# Shaping a minibinder against UPF0178 protein PBPRA1738

The target is UPF0178 protein PBPRA1738: MQIWVDADACPNVIKEILFRVANRVGIMVTLVANHHIRVPPSPHIRSTQVLAGFDVADDHIVQQAEPGDLVITADIPLADELITNGVHALNPRGELYTKDTIKQRLQMRDFMETMRSSGVQTGGPPPLNQGDRQNFANKLDTFLVKNFKK

The starting design is a 93-residue minibinder: SKGIEFAEKTQKAADTFIDLLKEELGDGHPEIVETVKNFFKRAMVALKEFALLNATPEGIDKDKLEKKLRQVKPENLIERLALQLFISIAKSQ

Computed backbone of the complex, before any changes:
């Protein structure tokens, strides 16, 4: 089991948590982006640069991740495809996706998009706060205790 | 019964959507949350009535259910969106 990171949209504070976990637990963490990402020297941390383009990084993750792997992403369509393939997906705010929560999140996104196109101001997503970071760290730790065997 | 089971699953999914809507909107739009919640209550009454009268061992006819749900009359844009959403939630169960 290893961790893949959709790094183009992953907050830096979440990346730092993943780096500490990689070294502490000994799980491989691979950051995937369409640009170079400098990572700490570690046998458990690497980055992969893919070509720029629509969905190129997402397609790479789907192609390389194996059943039982964990992917860090906020991209709902990517998470949906991953769950279909038996790959786990965890949001940077600490939500572990399931088929049910993916479906509900897609319905919510469509609902919100229609409200916005009709002129209702909803604002953007709230910034990550300390509670979100702690929730992510806790959910990741719980997931790894249950699912990772060195 | 299949009708009761279907209604309970749909209620749970609707409640979860309300929780997600509160999360998405934060404190800025309590009126939108309340409008959707109250509309879901009206739609849920119609769904329970249909499911209890029309369930078979094979389950619920989703096309006939949709026809029944469209009789729940939305009175504004938010309720129209809530109706489409509730139908989608119900058909997923």
């Amino acid at each position: 089991m290893q961790i893949w990171v959709d790094a183009d949209a992953c907050p830096n504070v979440i990346k730092e948590i993943l780096f500490r976990v990689a070294n502490r637990v000994g799980i491989m963490v691979t950051l995937v982006a369409n640009h170079h990402i400098r990572v700490p020297p570690s046998p458990h941390i690497r980055s992969t640069q893919v070509l720029a383009g629509f969905d190129v990084a997402d397609d790479h993750i789907v192609q390389q991740a194996e059943p039982g792997d964990l992917v860090i992403t906020a991209d709902i369509p990517l998470a949906d495809e991953l769950i279909t393939n038996g790959v786990h997906a965890l949001n940077p705010r600490g939500e572990l996706y399931t088929k049910d929560t993916i479906k509900q999140r897609l319905q919510m996104r469509d609902f919100m998009e229609t409200m916005r196109s009709s002129g209702v101001q909803t604002g953007g997503p709230p910034p990550l706060n300390q509670g979100d970071r702690q929730n992510f760290a806790n959910k990741l730790d719980t997931f790894l205790v249950k699912n990772f065997k060195k | 019964s299949k009708g009761i089971e279907f209604a309970e699953k749909t209620q749970k999914a609707a409640d979860t959507f309300i929780d997600l809507l509160k999360e998405e909107l934060g404190d800025g739009h309590p009126e939108i949350v309340e409008t959707v919640k109250n509309f879901f209550k009206r739609a849920m009454v119609a769904l329970k009535e249909f499911a209890l009268l029309n369930a078979t061992p094979e389950g619920i006819d989703k096309d006939k259910l949709e026809k029944k749900l469209r009789q729940v009359k939305p009175e504004n844009l938010i309720e129209r969106l809530a109706l489409q959403l509730f139908i989608s939630i119900a058909k997923s169960q």

All structures and outcomes here are computed predictions, and none has been confirmed by experiment.

## 1. A13D/L20F

Both mutations lie in the binder's first helix, where Ala13 grazes the target's Gln104 and Leu20 rests against Gln104 and Arg105. Predicted binding is improved, and this variant becomes the running best.

Asp13 now packs against Gln104, and Phe20 extends its reach to the target's Thr101, although binder Ser88 loses a hydrogen bond to Gln107. The larger side chains probably cover more surface, but their contributions cannot be separated.

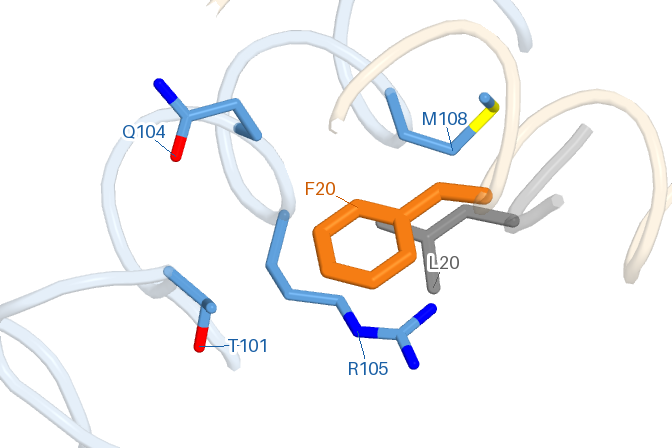
L20F beside Thr101, Gln104, Arg105 and Met108, with the old side chain gray, the new one orange and target residues blue. Only one of the repeated predictions is pictured each time, with dashes for its possible hydrogen bonds; the text follows the consensus of the predictions, so the two can differ.

## 2. F17S/L21I/I89E

In helix 1, Phe17 and Leu21 both lie on the target's Met108 and Phe111, and Phe17 also meets Gln107, which Ile89 in helix 4 only brushes. The combination reduces predicted binding.

Ile21 keeps leucine's partners and Glu89 stays peripheral. Ser17 hydrogen-bonds to Gln104 but gives up all of the ring's packing, so serine may simply be too short here.

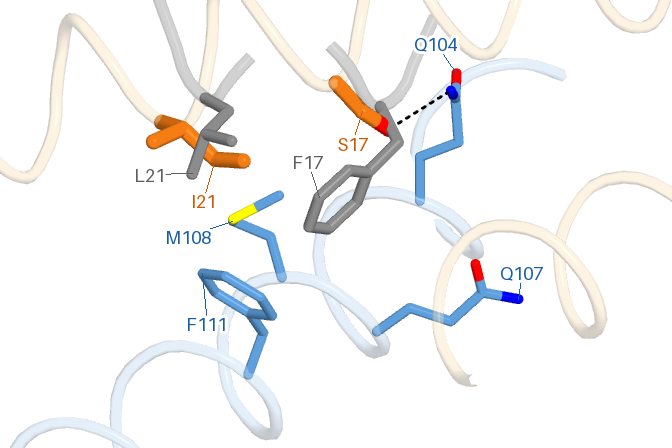
F17S and L21I with target Gln104, Gln107, Met108 and Phe111.

## 3. F17K/F20E/E24T

This variant replaces both interface rings of helix 1, Phe17 over the target's Gln107, Met108 and Phe111, and Phe20 over Thr101, Gln104 and Arg105. It also changes Glu24, which touches Met108. Predicted binding is reduced.

The binder shifts on the target. Glu20 forms a salt bridge with Arg105, but binder Glu23 loses its own, and Lys17 brings a positive charge near that arginine. Thr24 meets the target's Met112. Repulsion and lost ring packing plausibly outweigh the new contacts.

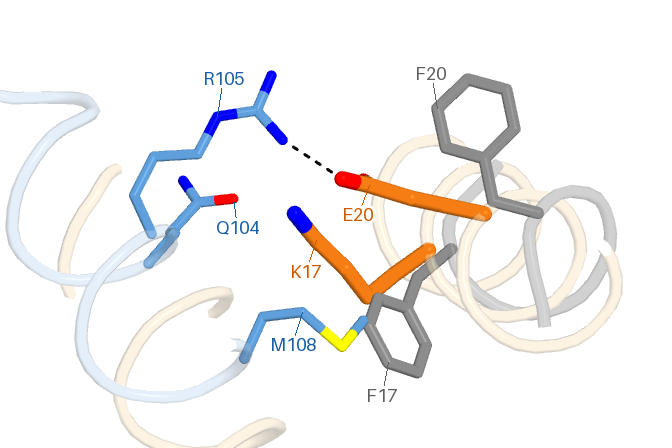
F17K and F20E near target Gln104, Arg105 and Met108, with the old binder laid onto the new pose.

## 4. T16H/F17Y

Binder Thr16 packs against the target's Gln104, next to Phe17 on Gln107, Met108 and Phe111. Changing the pair reduces predicted binding.

Tyr17 hydrogen-bonds to Gln107 and packs on Gln104, Gln107 and Met108, while His16 scarcely reaches Gln104. Binder Asp13, Phe20 and Leu85 each lose a contact. This variant alone cannot show which mutation is responsible.

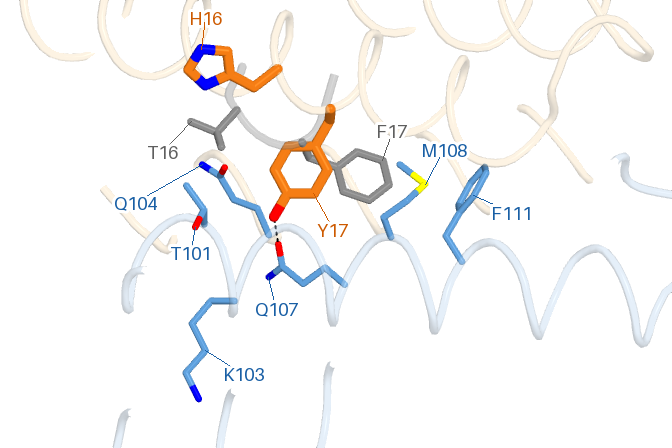
T16H and F17Y with target residues including Gln104, Gln107, Met108 and Phe111.

## 5. L81K

Leu81, in helix 4, sits on the target's Phe111, Thr114 and Met115. With lysine there, predicted binding is reduced.

Lys81 finds a salt bridge to the target's Asp110 and still touches Phe111, but leaves Thr114 and Met115. An exposed ion pair competes with water, and here it seems a poor trade for covering a largely nonpolar patch.

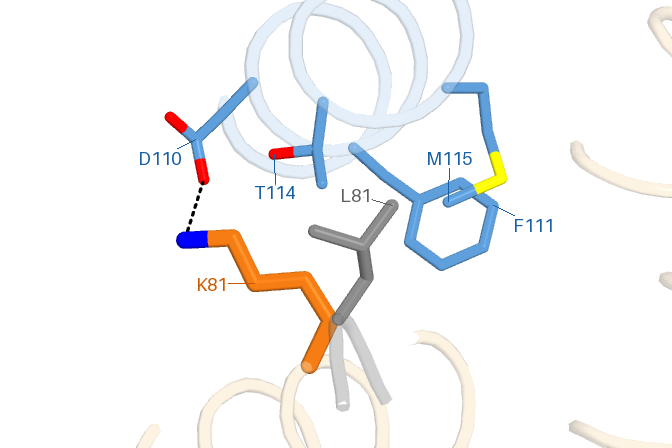
L81K among target Asp110, Phe111, Thr114 and Met115.

## 6. F17Y/F20D/L77V

Phe17 and Phe20 together cover much of the target helix from Thr101 to Phe111, while Leu77 in helix 4 just skims Ser118 and Val120. Predicted binding is greatly reduced.

The binder can no longer be placed reliably, so no new contacts can be read. Exchanging the ring at 20 for a short, charged side chain is a reasonable suspect, though an unproven one.

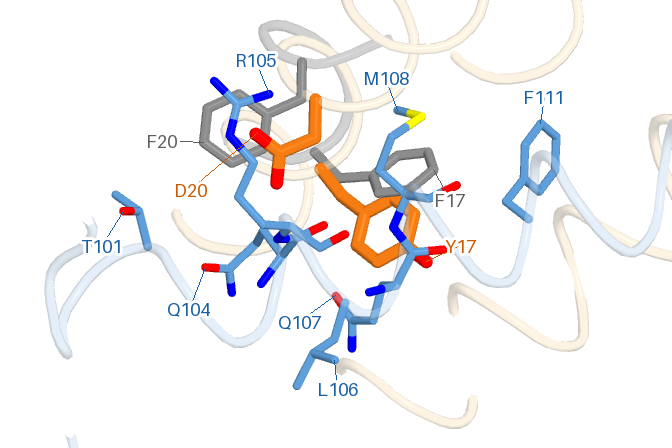
F17Y and F20D laid onto the earlier design's pose, near target Gln104, Arg105, Gln107, Met108 and Phe111.

## 7. L25V

Binder Leu25, late in helix 1, contacts the target's Met112 and loop residue Thr122. Predicted binding is essentially unchanged, so the running best keeps leucine.

The shorter valine holds Met112 and lets go of Thr122, while binder Ser88 regains its bond to Gln107. Either the Thr122 contact matters little or small gains elsewhere offset it.

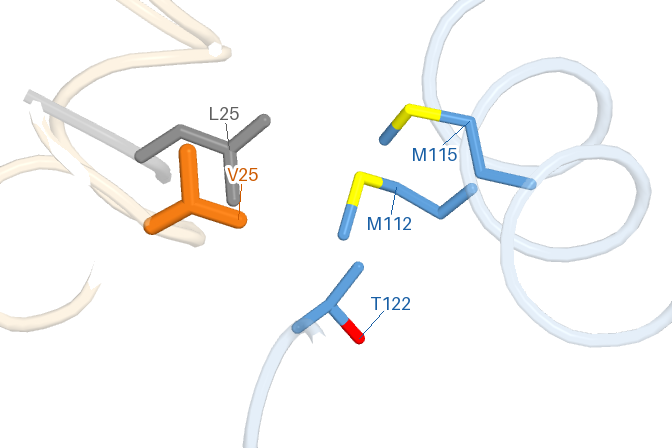
L25V with target Met112, Met115 and Thr122.

## 8. I78M

Ile78, in helix 4, leans on the target's Met115. Methionine leaves predicted binding about the same and is not kept.

Met78 touches the same partner, suggesting that either nonpolar shape serves.

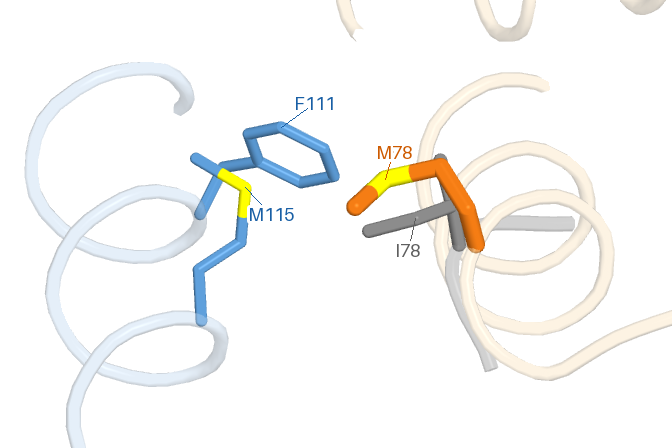
I78M beside target Phe111 and Met115.

## 9. F17Y

Binder Phe17, on the target's Gln107, Met108 and Phe111, now gains a hydroxyl with no accompanying mutation. Predicted binding is improved, making this the running best.

Tyr17 trades Phe111 for Gln104 and hydrogen-bonds to Gln107. Binder Ser88 also bonds to Gln107, and Leu85 picks up Phe111. Satisfying the glutamine's amide probably outweighs the packing lost at binder positions 13, 16 and 20. The result also implicates T16H in variant 4, and F20D, L77V or both in variant 6.

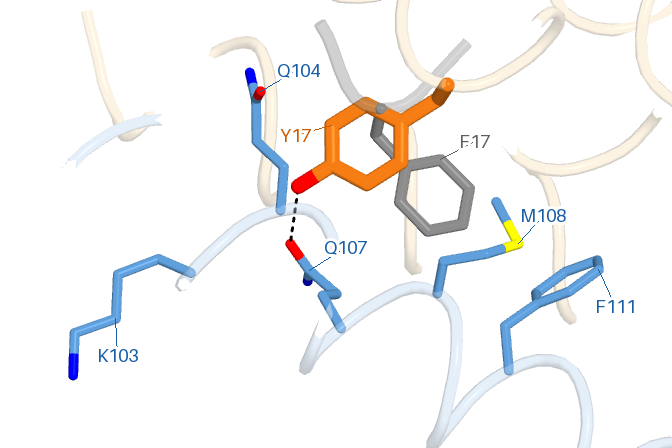
F17Y with target Lys103, Gln104, Gln107, Met108 and Phe111.

## 10. Y17Q

Binder Tyr17 packs on the target's Gln104, Gln107 and Met108 and bonds to Gln107. Glutamine improves predicted binding and enters the running best.

Gln17 keeps the Gln107 bond and the Met108 contact, and adds a hydrogen bond to the backbone of Gln104. Binder Ser88 and Ser92 each add a bond with Gln107. A ring is thus dispensable: the site appears to favor a neutral polar group with enough reach, which neither serine nor lysine offers.

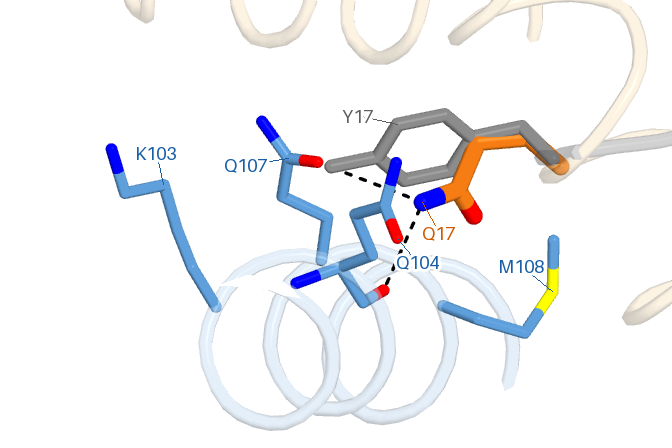
Y17Q with target Lys103, Gln104, Gln107 and Met108.

## 11. F20Y/H29N/S92N

Binder Phe20 now lies on the target's Gln104, Arg105 and Met108. His29, in the loop after helix 1, bonds to the backbone of Gln121 and touches Thr122, and Ser92 in helix 4 bonds to Gln107. Predicted binding is improved, and all three mutations are carried forward.

Tyr20 keeps the same partners, while Asn92 loses serine's bond. Asn29 hydrogen-bonds to the backbone of both Gln121 and Gly123. An amide can donate and accept at once, so a firmer hold on this target loop is a plausible, though not isolated, cause.

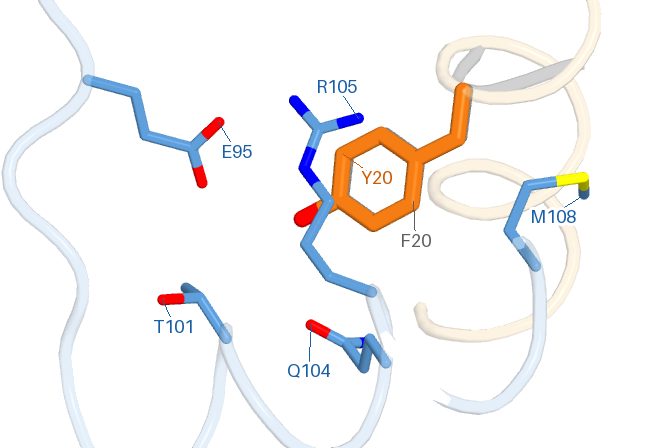
F20Y with target Glu95, Thr101, Gln104, Arg105 and Met108.

## 12. E23V/S88G

Glu23 in helix 1 forms a salt bridge with the target's Arg105, and Ser88 in helix 4 bonds to Gln107 through both side chain and backbone. Replacing them reduces predicted binding.

Val23 merely grazes the target's Pro125 and Pro126, and Gly88 keeps only the backbone bond. Either polar loss could matter, and glycine may also loosen the helix.

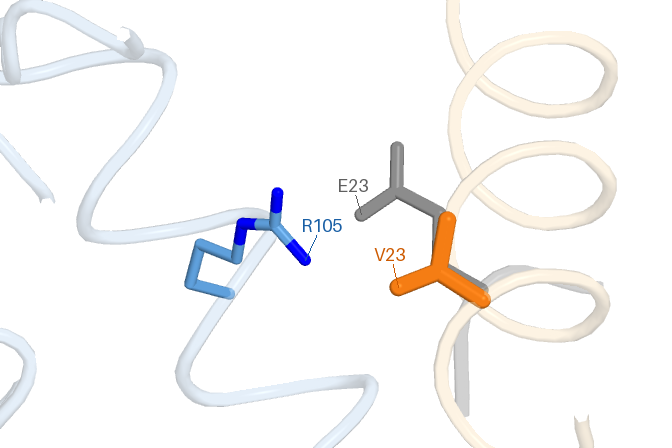
E23V beside target Arg105.

## 13. V36Y/L77Q

Val36, in helix 2, hardly reaches the target's Phe111, and binder Leu77 rests on Ser118. Predicted binding is reduced.

Tyr36 does pack on Phe111, and Gln77 bonds to the backbone of Ser118. Yet binder Leu21 loses Phe111, Leu25 loses Met112, and Asp13 loses a bond to Gln104 while nearing the like-charged Asp100. The bulky tyrosine may displace helix 1, a cost that new polar contacts elsewhere do not repay.

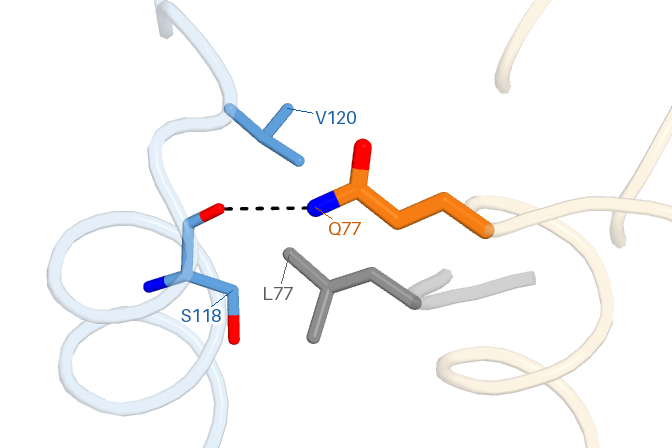
L77Q with target Ser118 and Val120.

## 14. L21A/E23Q/L77K

Binder Leu21 covers the target's Met108 and Phe111, Glu23 pairs with Arg105, and Leu77 touches Ser118. These mutations together reduce predicted binding.

Ala21 cannot reach Phe111, and Gln23 offers Arg105 a hydrogen bond without the opposite charge. Lys77 adds a bond to the Ser118 backbone, but binder Asn29 loses its bond to Gln121. The first two changes are likely costs, though neither is tested alone.

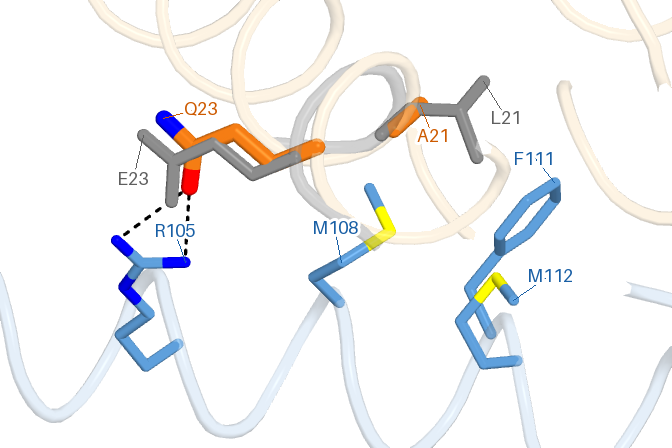
L21A and E23Q with target Arg105, Met108, Phe111 and Met112.

## 15. Y20F

This mutation removes the hydroxyl from binder Tyr20, which lies on the target's Gln104, Arg105 and Met108. Predicted binding is practically unchanged, and tyrosine stays.

Phe20 makes the same contacts, so the ring seems to be what counts. The gain in variant 11 therefore probably comes from H29N, S92N or both.

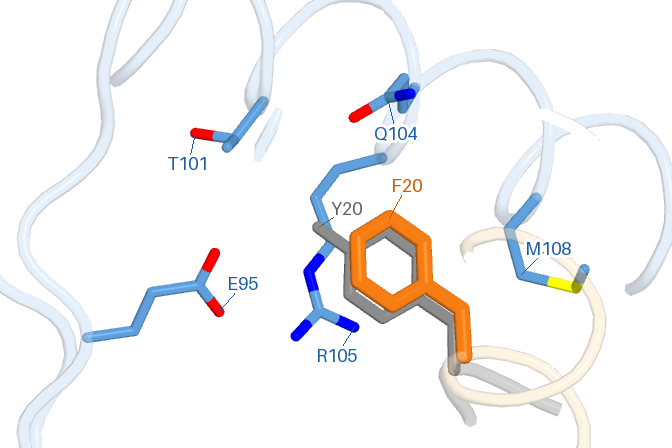
Y20F with target Glu95, Thr101, Gln104, Arg105 and Met108.

## 16. E24W/L77F/L81D

Binder Glu24 touches the target's Met112, Leu77 touches Ser118, and Leu81 sits on Phe111 and Met115. Predicted binding is reduced.

Both new rings add contacts: Trp24 reaches Met108 and Arg109, and Phe77 reaches Val120. Asp81, however, presses a charge against Phe111, Thr114 and Met115, and binder Asn29 loses its Gln121 bond. As with lysine earlier, a charge at 81 is the likely liability.

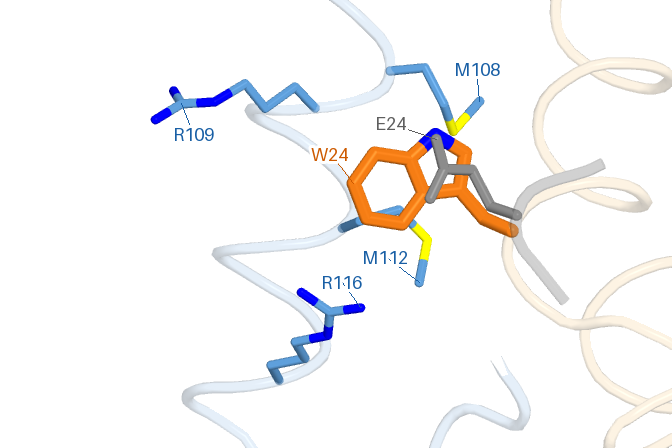
E24W with target Met108, Arg109, Met112 and Arg116.

## 17. L25M/A82V

Binder Leu25 contacts the target's Met112 and Thr122, while Ala82 in helix 4 only brushes Phe111. Predicted binding is about unchanged, so neither mutation is kept.

Met25 keeps both partners and Val82 packs on Phe111, but binder Leu21 loses Phe111 and Ile78 loses Met115 and Val120. The packing seems to be redistributed with no net gain.

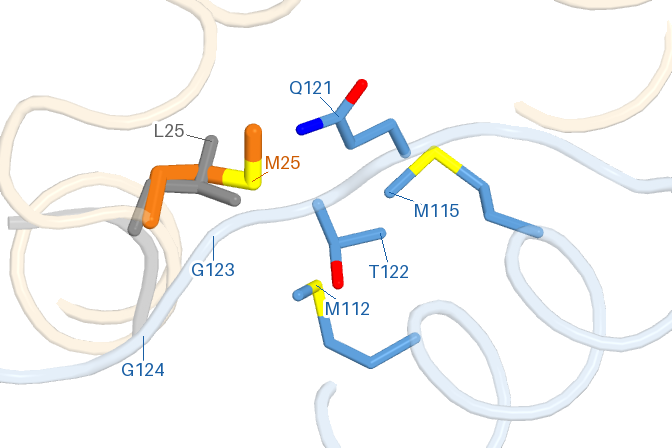
L25M with target Met112, Met115 and the loop from Gln121 to Gly124.

## What this target wants

The overall best is variant 11, whose predicted binding is greatly improved over the start and whose interface is modelled with confidence. It carries A13D, F17Q, L20Y, H29N and S92N: SKGIEFAEKTQKDADTQIDYLKEELGDGNPEIVETVKNFFKRAMVALKEFALLNATPEGIDKDKLEKKLRQVKPENLIERLALQLFISIAKNQ

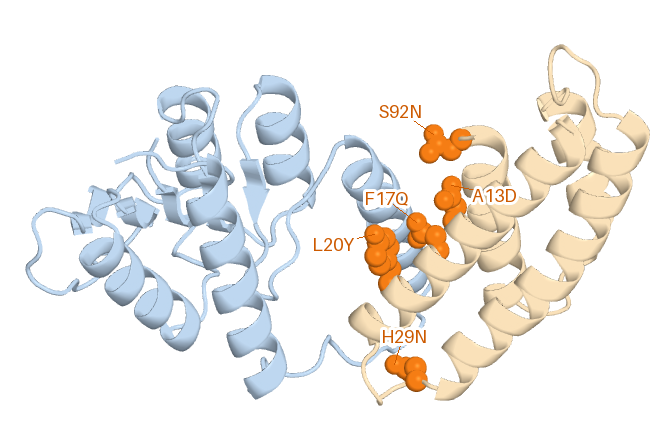
The final complex, with the target pale blue, the binder pale orange and side chains that differ from the start as orange spheres.

The predictions favor a binder whose first and fourth helices meet the target's helix with polar groups at one end and nonpolar ones at the other. At the polar end, glutamine at binder position 17 and serine at 88 bond to the target's Gln107, Asp13 and Thr16 meet Gln104, and Glu23 pairs with Arg105. Position 20 suits an aromatic ring, with or without a hydroxyl.

Farther along, the target's Met108, Phe111, Met112 and Met115 favor nonpolar partners at binder positions 21, 25, 32, 78, 81 and 85, with some freedom of shape at 25 and 78. Asparagine at 29 holds the backbone of the adjoining target loop.

The predictions argue against lysine at 81 and histidine at 16. Less certainly, because the mutations came in groups, they disfavor aspartate at 81, acids at 20, serine or lysine at 17, alanine at 21 and loss of the charge at 23. Added bulk around the target's Phe111 shows no modelled benefit in the combinations tried, where it coincides with the loss of existing contacts.